Mutational analysis of a nanobody designed against a DUF3658 domain-containing protein

Target, a DUF3658 domain-containing protein from Pseudomonadota: MDEDELPDPDPTPEQMRAFQALSPADIAEMDRRLLSHASTRFRKVAYVVGMSMMEKDDRFKGIFDIFFARRVAELVKAGRLESQGDLRRMRYSEVRLPEK

Starting binder, a 121-residue nanobody: QVQLVESGGRLVQTGGSLRLSCAASGDTSSILIMGWFRQAPGKEREFVAAIWWSTGYAYYADSVAGRFTISRDNAKNTVALQMNSLKPEDTAIYYCAAKAIVGGTLTELYWGQGTQVTVSS

Modelled complex:
């Protein structure tokens, strides 16, 4: 199996505990960052996640890339992003803002 | 803890090329993403390019796509930014940045001290 085709890894129990401790306000800020780095043109999920993690403040200490990727999937489910490709693989999936 | 040291900034002419380097030291096995930001006088620091350490996936700001290339050398714990077709608008202090895991559970954003790139006519 090509390593580039493997799904993103599952979180460890420790990573999961850090994510589960996030407040609703933290979740809203994660979503805000993700949406702010999307456009009407398709962009790789890895781009959007990477940009959100590299913002100047370090608010999400302990929150790994896989949780930002999971928020992308939730935003797609909610209709706030459109997607193509396999959202379990952030290098092989893309998102964009809906036009309407 | 991760320490970042940039090198390679200098004066070049419009249309020229320049390669910046950033050496990471400390717990480099904990790096998730490394990249470059820049800050021109009177402007906010802006994203230039980054690379996911484990996969090598690179991504770029629209303003530099096609002109700049980021690469990594895992053996030397370095990241490089090859800058081609330089314009006066690329004049800035270029900062290396890294998002890294600390203590197994925390992530921290680290910055270098910066290296000056000046592009003249």
């Amino acid at each position: 199996m090509d390593e580039d085709e493997l799904p993103d890894p599952d979180p460890t129990p420790e990573q999961m505990r850090a994510f589960q401790a996030l407040s609703p306000a933290d979740i809203a800020e994660m979503d805000r960052r993700l949406l702010s780095h999307a456009s009407t043109r398709f962009r790789k999920v890895a781009y959007v996640v990477g940009m959100s993690m590299m913002e100047k403040d370090d608010r999400f200490k302990g929150i790994f890339d896989i949780f930002f990727a999971r928020r992308v999937a939730e935003l797609v489910k909610a209709g706030r992003l459109e997607s193509q490709g396999d959202l379990r693989r952030m290098r092989y999936s893309e998102v964009r803002l809906p036009e309407k | 803890q991760v320490q970042l040291v940039e090198s390679g900034g200098r004066l070049v002419q419009t249309g020229g090329s320049l390669r910046l380097s950033c050496a990471a030291s400390g717990d480099t096995s904990s790096i998730l993403i490394m990249g470059w930001f820049r800050q021109a006088p009177g402007k906010e620091r802006e994203f230039v390019a980054a690379i996911w350490w484990s996969t090598g996936y690179a991504y770029y700001a629209d303003s530099v796509a096609g002109r700049f290339t980021i690469s990594r050398d895992n053996a030397k714990n370095t990241v490089a930014l090859q800058m081609n077709s330089l314009k006066p608008e690329d004049t800035a202090i270029y900062y290396c940045a890294a998002k890294a895991i600390v203590g197994g559970t925390l992530t921290e954003l680290y910055w270098g001290q910066g290296t000056q790139v000046t592009v003249s006519s």

The site on the target comprised a helical stretch from Ala46 to Met54 and its surroundings, including basic Arg43 and Lys44, a charged loop from Glu55 to Lys61, Ile63 to Asp65, and Met90 and Arg91. Nanobody residues were numbered sequentially, without an antibody numbering scheme. All structures and binding effects were computed rather than measured. Each variant was made from, and compared with, the best design so far, and mutations were carried forward only where stated.

Changing leucine 109 to arginine in the binder's CDR3 was predicted to weaken binding. Leu109 had rested against target Met54 and Lys56, with its backbone hydrogen-bonded to Asp58. The variant could not be placed reliably, but a positive charge may be poorly suited to lie beside a methionine and a lysine.

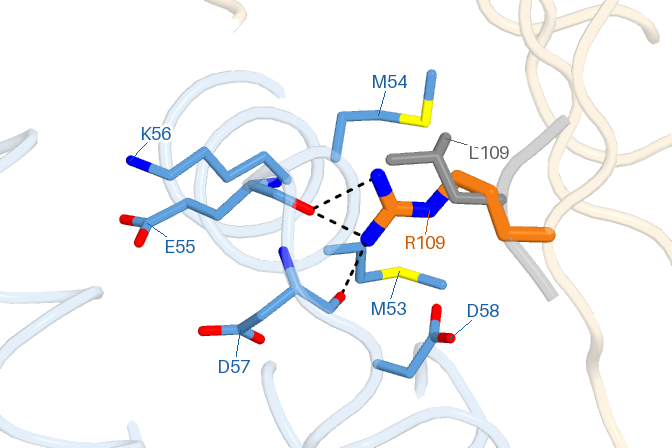
Leucine 109 to arginine near target Met54, Lys56 and Asp58, with the old side chain gray, the new one orange and target residues blue. Each close-up shows one of several predicted models, with close polar atoms joined by dashes; the discussion ignores those that don't recur across predictions.

Carrying lysine 99 to methionine in CDR3, the binder was severely impaired in predicted binding. Lys99 had formed a salt bridge with target Asp58 and both touched Met53 and hydrogen-bonded to its backbone. The variant's pose was uncertain, although uncharged methionine can replace neither polar interaction.

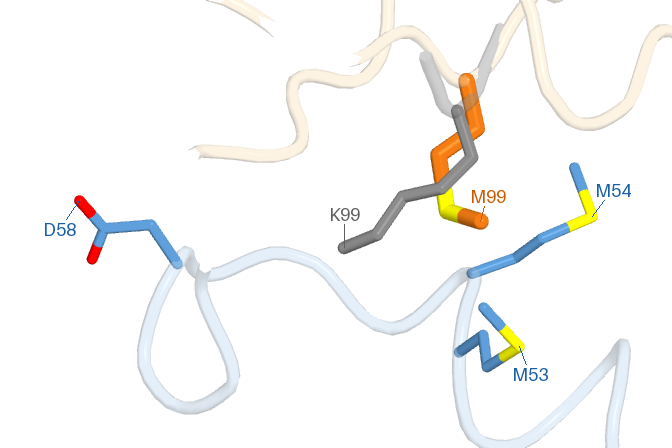
Lysine 99 to methionine, with target Met53, Met54 and Asp58.

With tyrosine 59 to valine in CDR2 and leucine 106 to glutamine in CDR3, modelled binding was greatly reduced. Tyr59 had covered target Tyr47, Gly50 and Met51 and hydrogen-bonded to the Gly50 backbone, while Leu106 had leaned on Lys61. No dependable complex emerged, and either mutation could have been responsible.

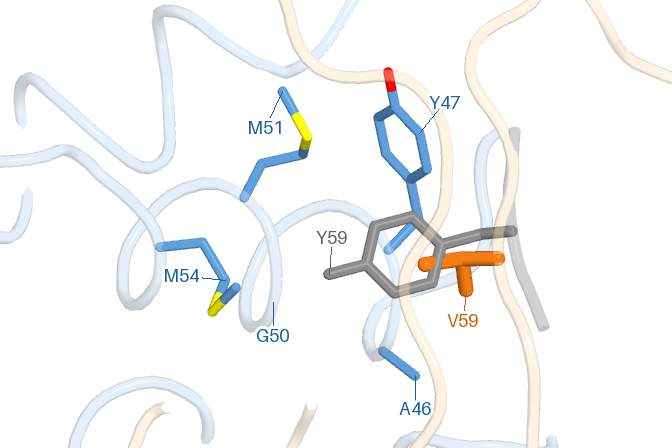
Tyrosine 59 to valine, with target Tyr47, Gly50 and Met51.

The binder was altered in CDR2 by tyrosine 57 to arginine, and its predicted grip loosened sharply. Tyr57 had lain against target Lys44, Ala46 and Arg91. Arginine's contacts could not be established, but it would plausibly be repelled by these basic neighbors, whose long side chains can pack against an aromatic ring.

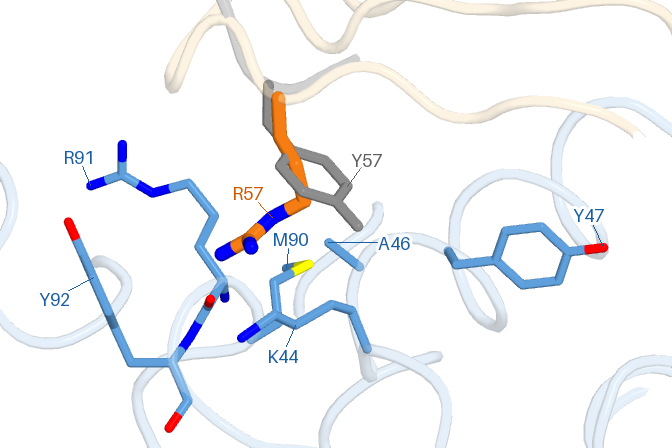
Tyrosine 57 to arginine, overlaid on the earlier pose, with target Lys44, Ala46 and Arg91.

For tryptophan 52 to methionine, also in CDR2, computed binding deteriorated markedly. Trp52 had contacted target Val49, Gly50, Asp65 and Met90 and hydrogen-bonded to the Ala46 backbone. The variant lacked a well-defined pose, perhaps because methionine offers neither a broad ring nor a side-chain hydrogen-bond donor.

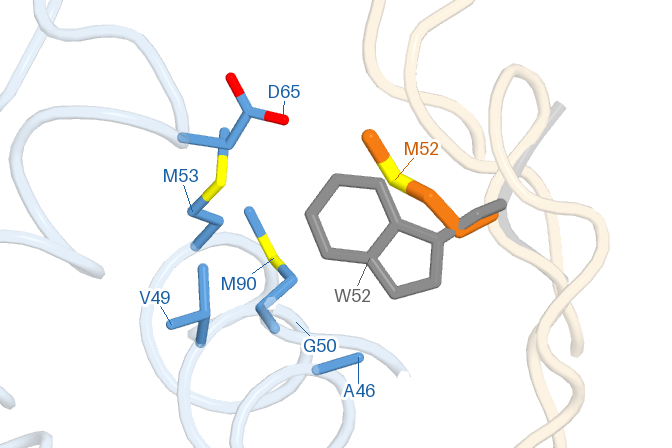
Tryptophan 52 to methionine, overlaid on the earlier pose, with target Ala46, Val49, Gly50 and Met90.

When threonine 107 to phenylalanine was introduced into CDR3, predicted binding stayed about the same. Thr107 had only grazed the target's charged loop and Ile63. Phenylalanine settled against target Ile63 and Phe64, and binder Tyr57 gained contact with target Tyr47. The contacts did not explain why this added packing brought no benefit.

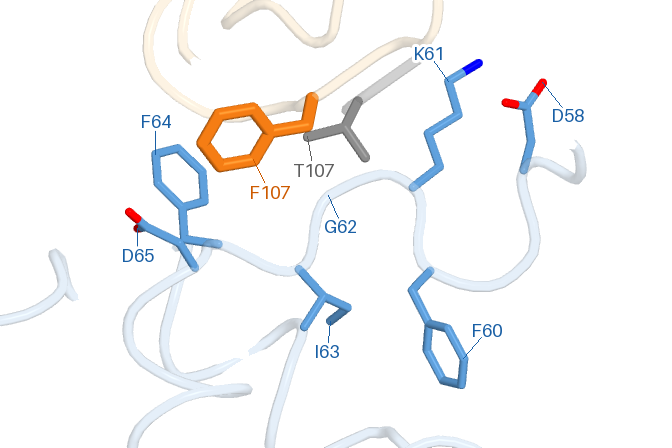
Threonine 107 to phenylalanine, with target Lys61, Ile63 and Phe64.

Carrying alanine 97 to leucine at the base of CDR3, the binder was strongly impaired in modelled binding. Ala97 had just brushed target Met54. The variant's position on the target was unresolved, and there may have been too little room for a larger side chain.

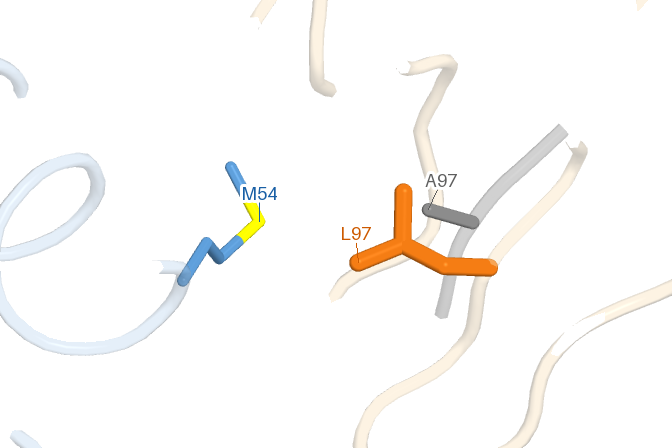
Alanine 97 to leucine, with target Met54.

With glutamate 108 to tyrosine in CDR3, expected binding was much reduced. Glu108 had formed a salt bridge with target Lys61 while sitting close to the like charge of Asp58. Tyrosine removed both the attraction and the repulsion, and its bulky ring may have fitted poorly, but no trustworthy pose was available to show this.

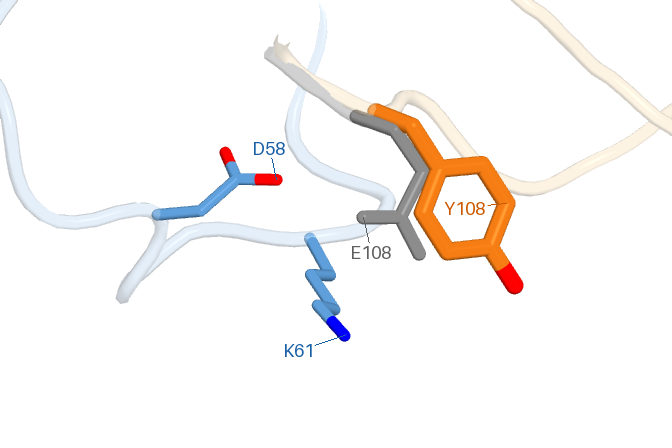
Glutamate 108 to tyrosine, overlaid on the earlier pose, with target Asp58 and Lys61.

The binder was altered by tyrosine 59 to phenylalanine, which left its predicted grip about as it was. The ring still covered target Tyr47, Gly50 and Met51, but the hydrogen bond to the Gly50 backbone disappeared with the hydroxyl. That bond therefore seemed dispensable.

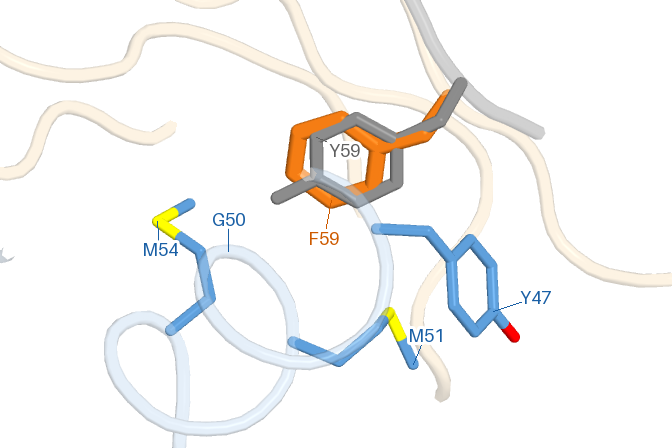
Tyrosine 59 to phenylalanine, with target Tyr47, Gly50 and Met51.

For isoleucine 33 to valine in CDR1, computed binding deteriorated greatly. Ile33 had nestled against target Met53 and Met54, and the variant could not be positioned with confidence. Valine is only one carbon smaller, so a close hydrophobic fit may matter here.

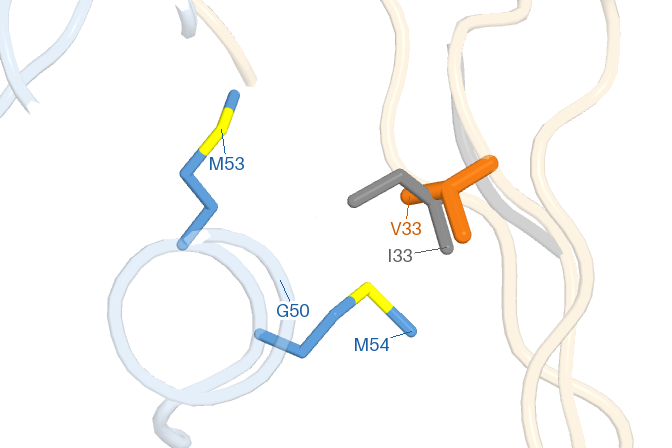
Isoleucine 33 to valine, overlaid on the earlier pose, with target Gly50, Met53 and Met54.

When glutamate 108 to leucine was introduced, binding was predicted to improve. Leucine gave up the salt bridge but packed against target Asp58 and Lys61, and binder Thr107 gained a hydrogen bond to the target's Gly62 backbone. Relief of the repulsion from Asp58 probably helped, although tyrosine's result suggested that size and shape also mattered. This variant became the best design so far.

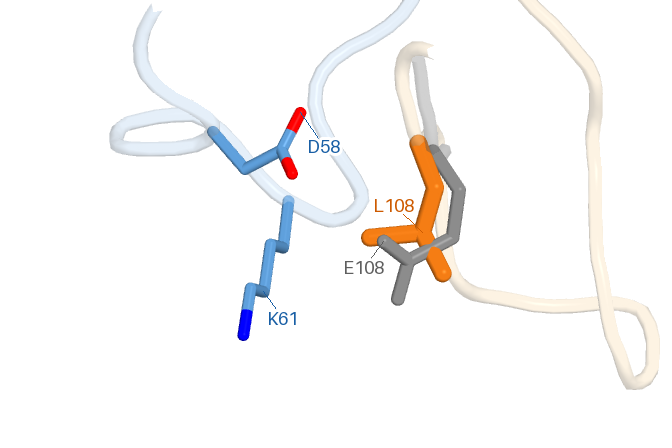
Glutamate 108 to leucine, with target Asp58 and Lys61.

Carrying tyrosine 59 to glycine and leucine 109 to serine, the binder was heavily impaired in predicted binding and had no reliable pose. The mutations removed the ring over target Tyr47, Gly50 and Met51 and the hydrophobic side chain beside Met54 and Lys56. Their effects could not be separated.

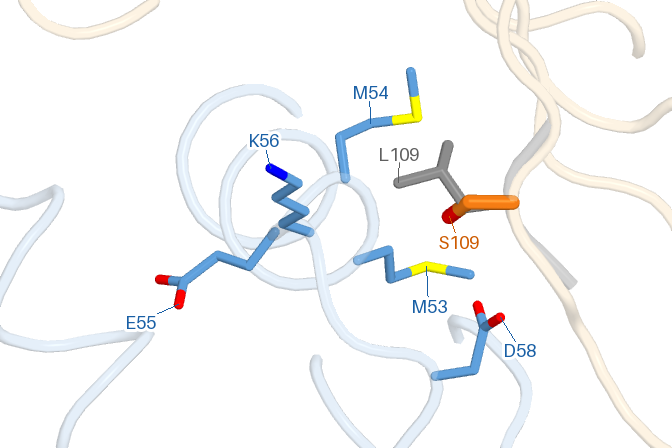
Leucine 109 to serine, overlaid on the earlier pose, with target Met54, Lys56 and Asp58.

With leucine 109 to glutamate, modelled binding was sharply reduced, and the pose was again uncertain. Since both charges had now fared poorly here, leucine's nonpolar contact with target Met54 and Lys56 was probably important. Nearby target Glu55, Asp57 and Asp58 may also have repelled glutamate.

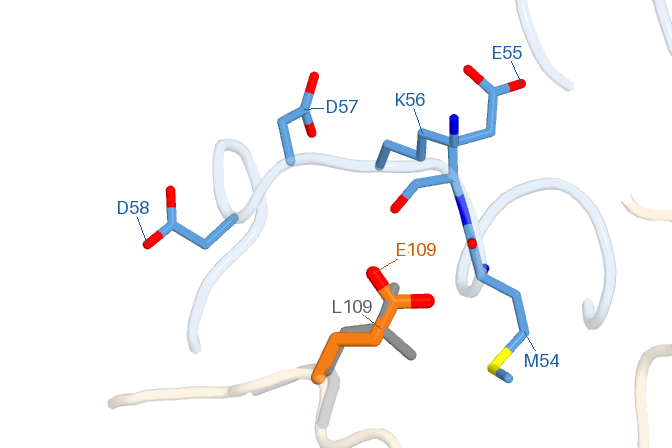
Leucine 109 to glutamate, with target Met54, Glu55, Lys56, Asp57 and Asp58.

The binder was altered by serine 29 to phenylalanine in CDR1 and lysine 99 to arginine, and its predicted grip tightened. In the preceding design, Lys99 had touched target Met53 and hydrogen-bonded to its backbone. Arginine, with its forked, donor-rich tip, kept these contacts, added hydrogen bonds to the Glu55 and Asp57 backbones, and formed a salt bridge with Asp58. Neither residue at position 29 contacted the target consistently, making arginine the likelier contributor, though it was not tested alone. Both mutations were carried forward.

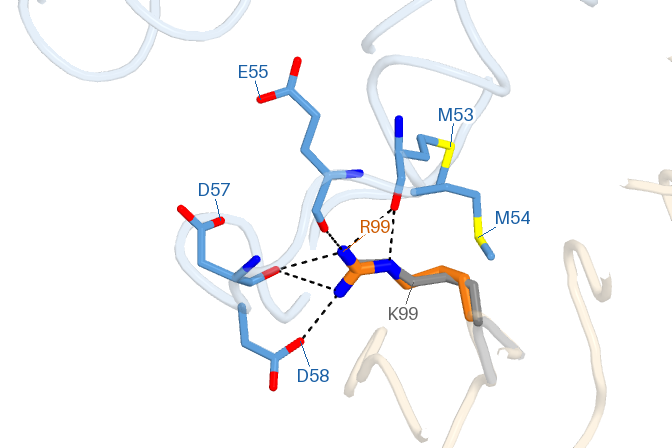
Lysine 99 to arginine, with target Met53, Glu55, Asp57 and Asp58.

For threonine 107 to leucine, computed binding improved, and the mutation was retained. By this stage Thr107 had been hydrogen-bonded to the backbone of target Phe60, Gly62 and Ile63 and had touched Phe64. Leucine instead packed against Lys61, Ile63 and Phe64 and made a backbone-to-backbone hydrogen bond with Lys61. Packing on target Met53 also passed from binder Arg99 to Leu32. Leucine may fit this patch better than phenylalanine, although the two were tested in different backgrounds.

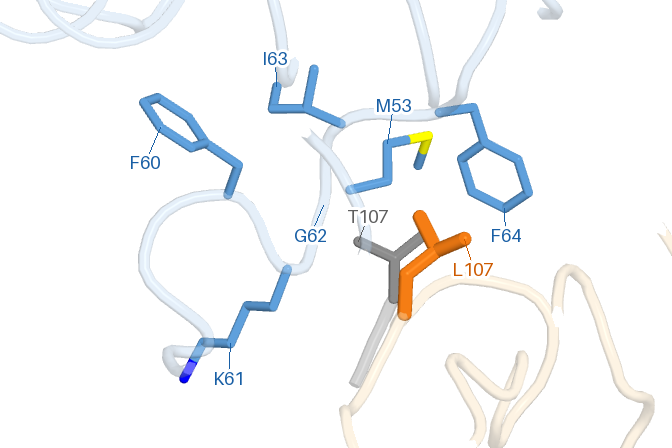
Threonine 107 to leucine, with target Lys61, Ile63 and Phe64.

When isoleucine 33 to glutamate and, in CDR2, threonine 55 to isoleucine were introduced, predicted binding weakened drastically. Ile33 had been touching target Gly50 and Met54, and Thr55 had met Arg91. Placing a charge against the nonpolar helix face was plausibly costly, but the pose was unreliable and neither mutation was isolated.

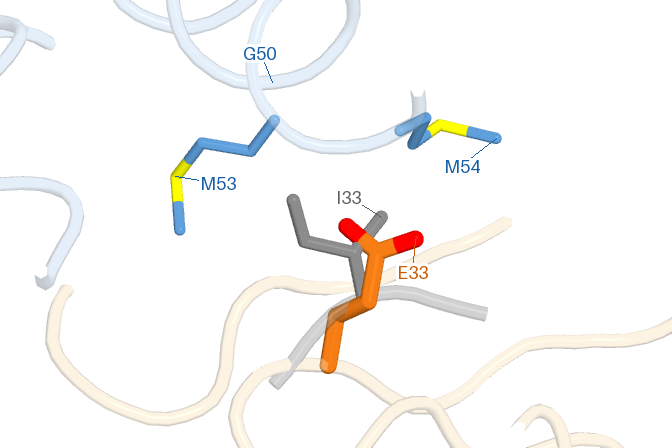
Isoleucine 33 to glutamate, with target Gly50, Met53 and Met54.

Carrying tryptophan 52 to isoleucine, the binder was severely impaired in modelled binding. Isoleucine touched only target Ala46, losing the hydrogen bond to its backbone and the packing on Val49, Gly50, Asp65 and Met90. Binder Ile33 shifted from target Gly50 to Met53, and new contacts from binder Thr55 and Arg99 did not compensate. As with methionine, hydrophobicity alone appeared insufficient to replace the indole ring.

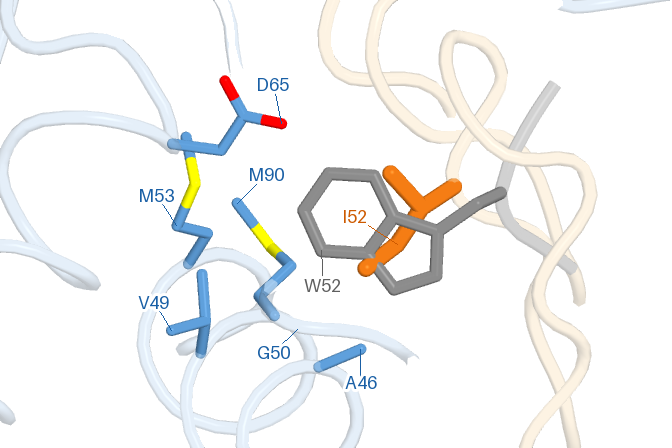
Tryptophan 52 to isoleucine, with target Ala46, Val49, Gly50, Asp65 and Met90.

With alanine 97 to leucine and leucine 107 to proline, expected binding was greatly reduced. Leu97 pressed against target Met54. Pro107, which has no backbone NH, touched target Gly62, Ile63 and Phe64 but lost the packing and hydrogen bond with Lys61. Binder Arg99 lost its bonds to target Glu55 and Asp57, and binder Leu32 left target Met53, although binder Thr55 gained a backbone hydrogen bond to target Arg91. Leu97 had already been unfavorable alone, so proline's share was unclear.

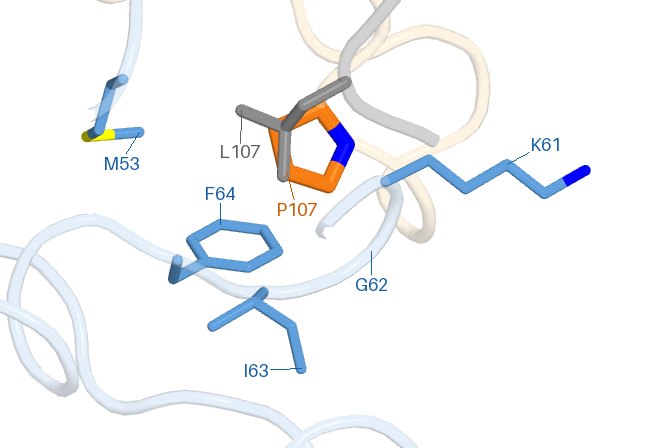
Leucine 107 to proline, with target Lys61, Gly62, Ile63 and Phe64.

The best design overall combined serine 29 to phenylalanine, lysine 99 to arginine, threonine 107 to leucine and glutamate 108 to leucine. Its interface was modelled with confidence, and it was predicted to bind far better than the starting nanobody.

Final binder: QVQLVESGGRLVQTGGSLRLSCAASGDTFSILIMGWFRQAPGKEREFVAAIWWSTGYAYYADSVAGRFTISRDNAKNTVALQMNSLKPEDTAIYYCAARAIVGGTLLLLYWGQGTQVTVSS

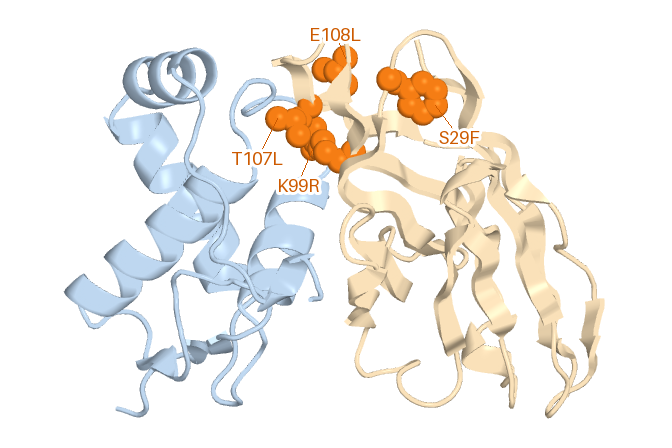
The final complex, with the target pale blue, the binder pale orange and side chains differing from the start as orange spheres.

Taken together, the predictions favored closely fitting nonpolar and aromatic side chains across the target helix: tryptophan at binder position 52, isoleucine at 33, and tyrosine or phenylalanine at 59, with tyrosine at 57 beside target Lys44 and Arg91. Binder Phe37 and Phe47 also covered the helix, and Asp62 paired with target Arg41 and Arg43, but these positions were not varied. Along the target's charged loop, the predictions favored a positive hydrogen-bond donor at binder position 99, probably best supplied by arginine, followed by leucines at 107, 108 and 109. They disfavored smaller side chains at 33 and 52, added bulk at 97, arginine at 57, loss of the charge at 99, tyrosine at 108, and either charge at 109.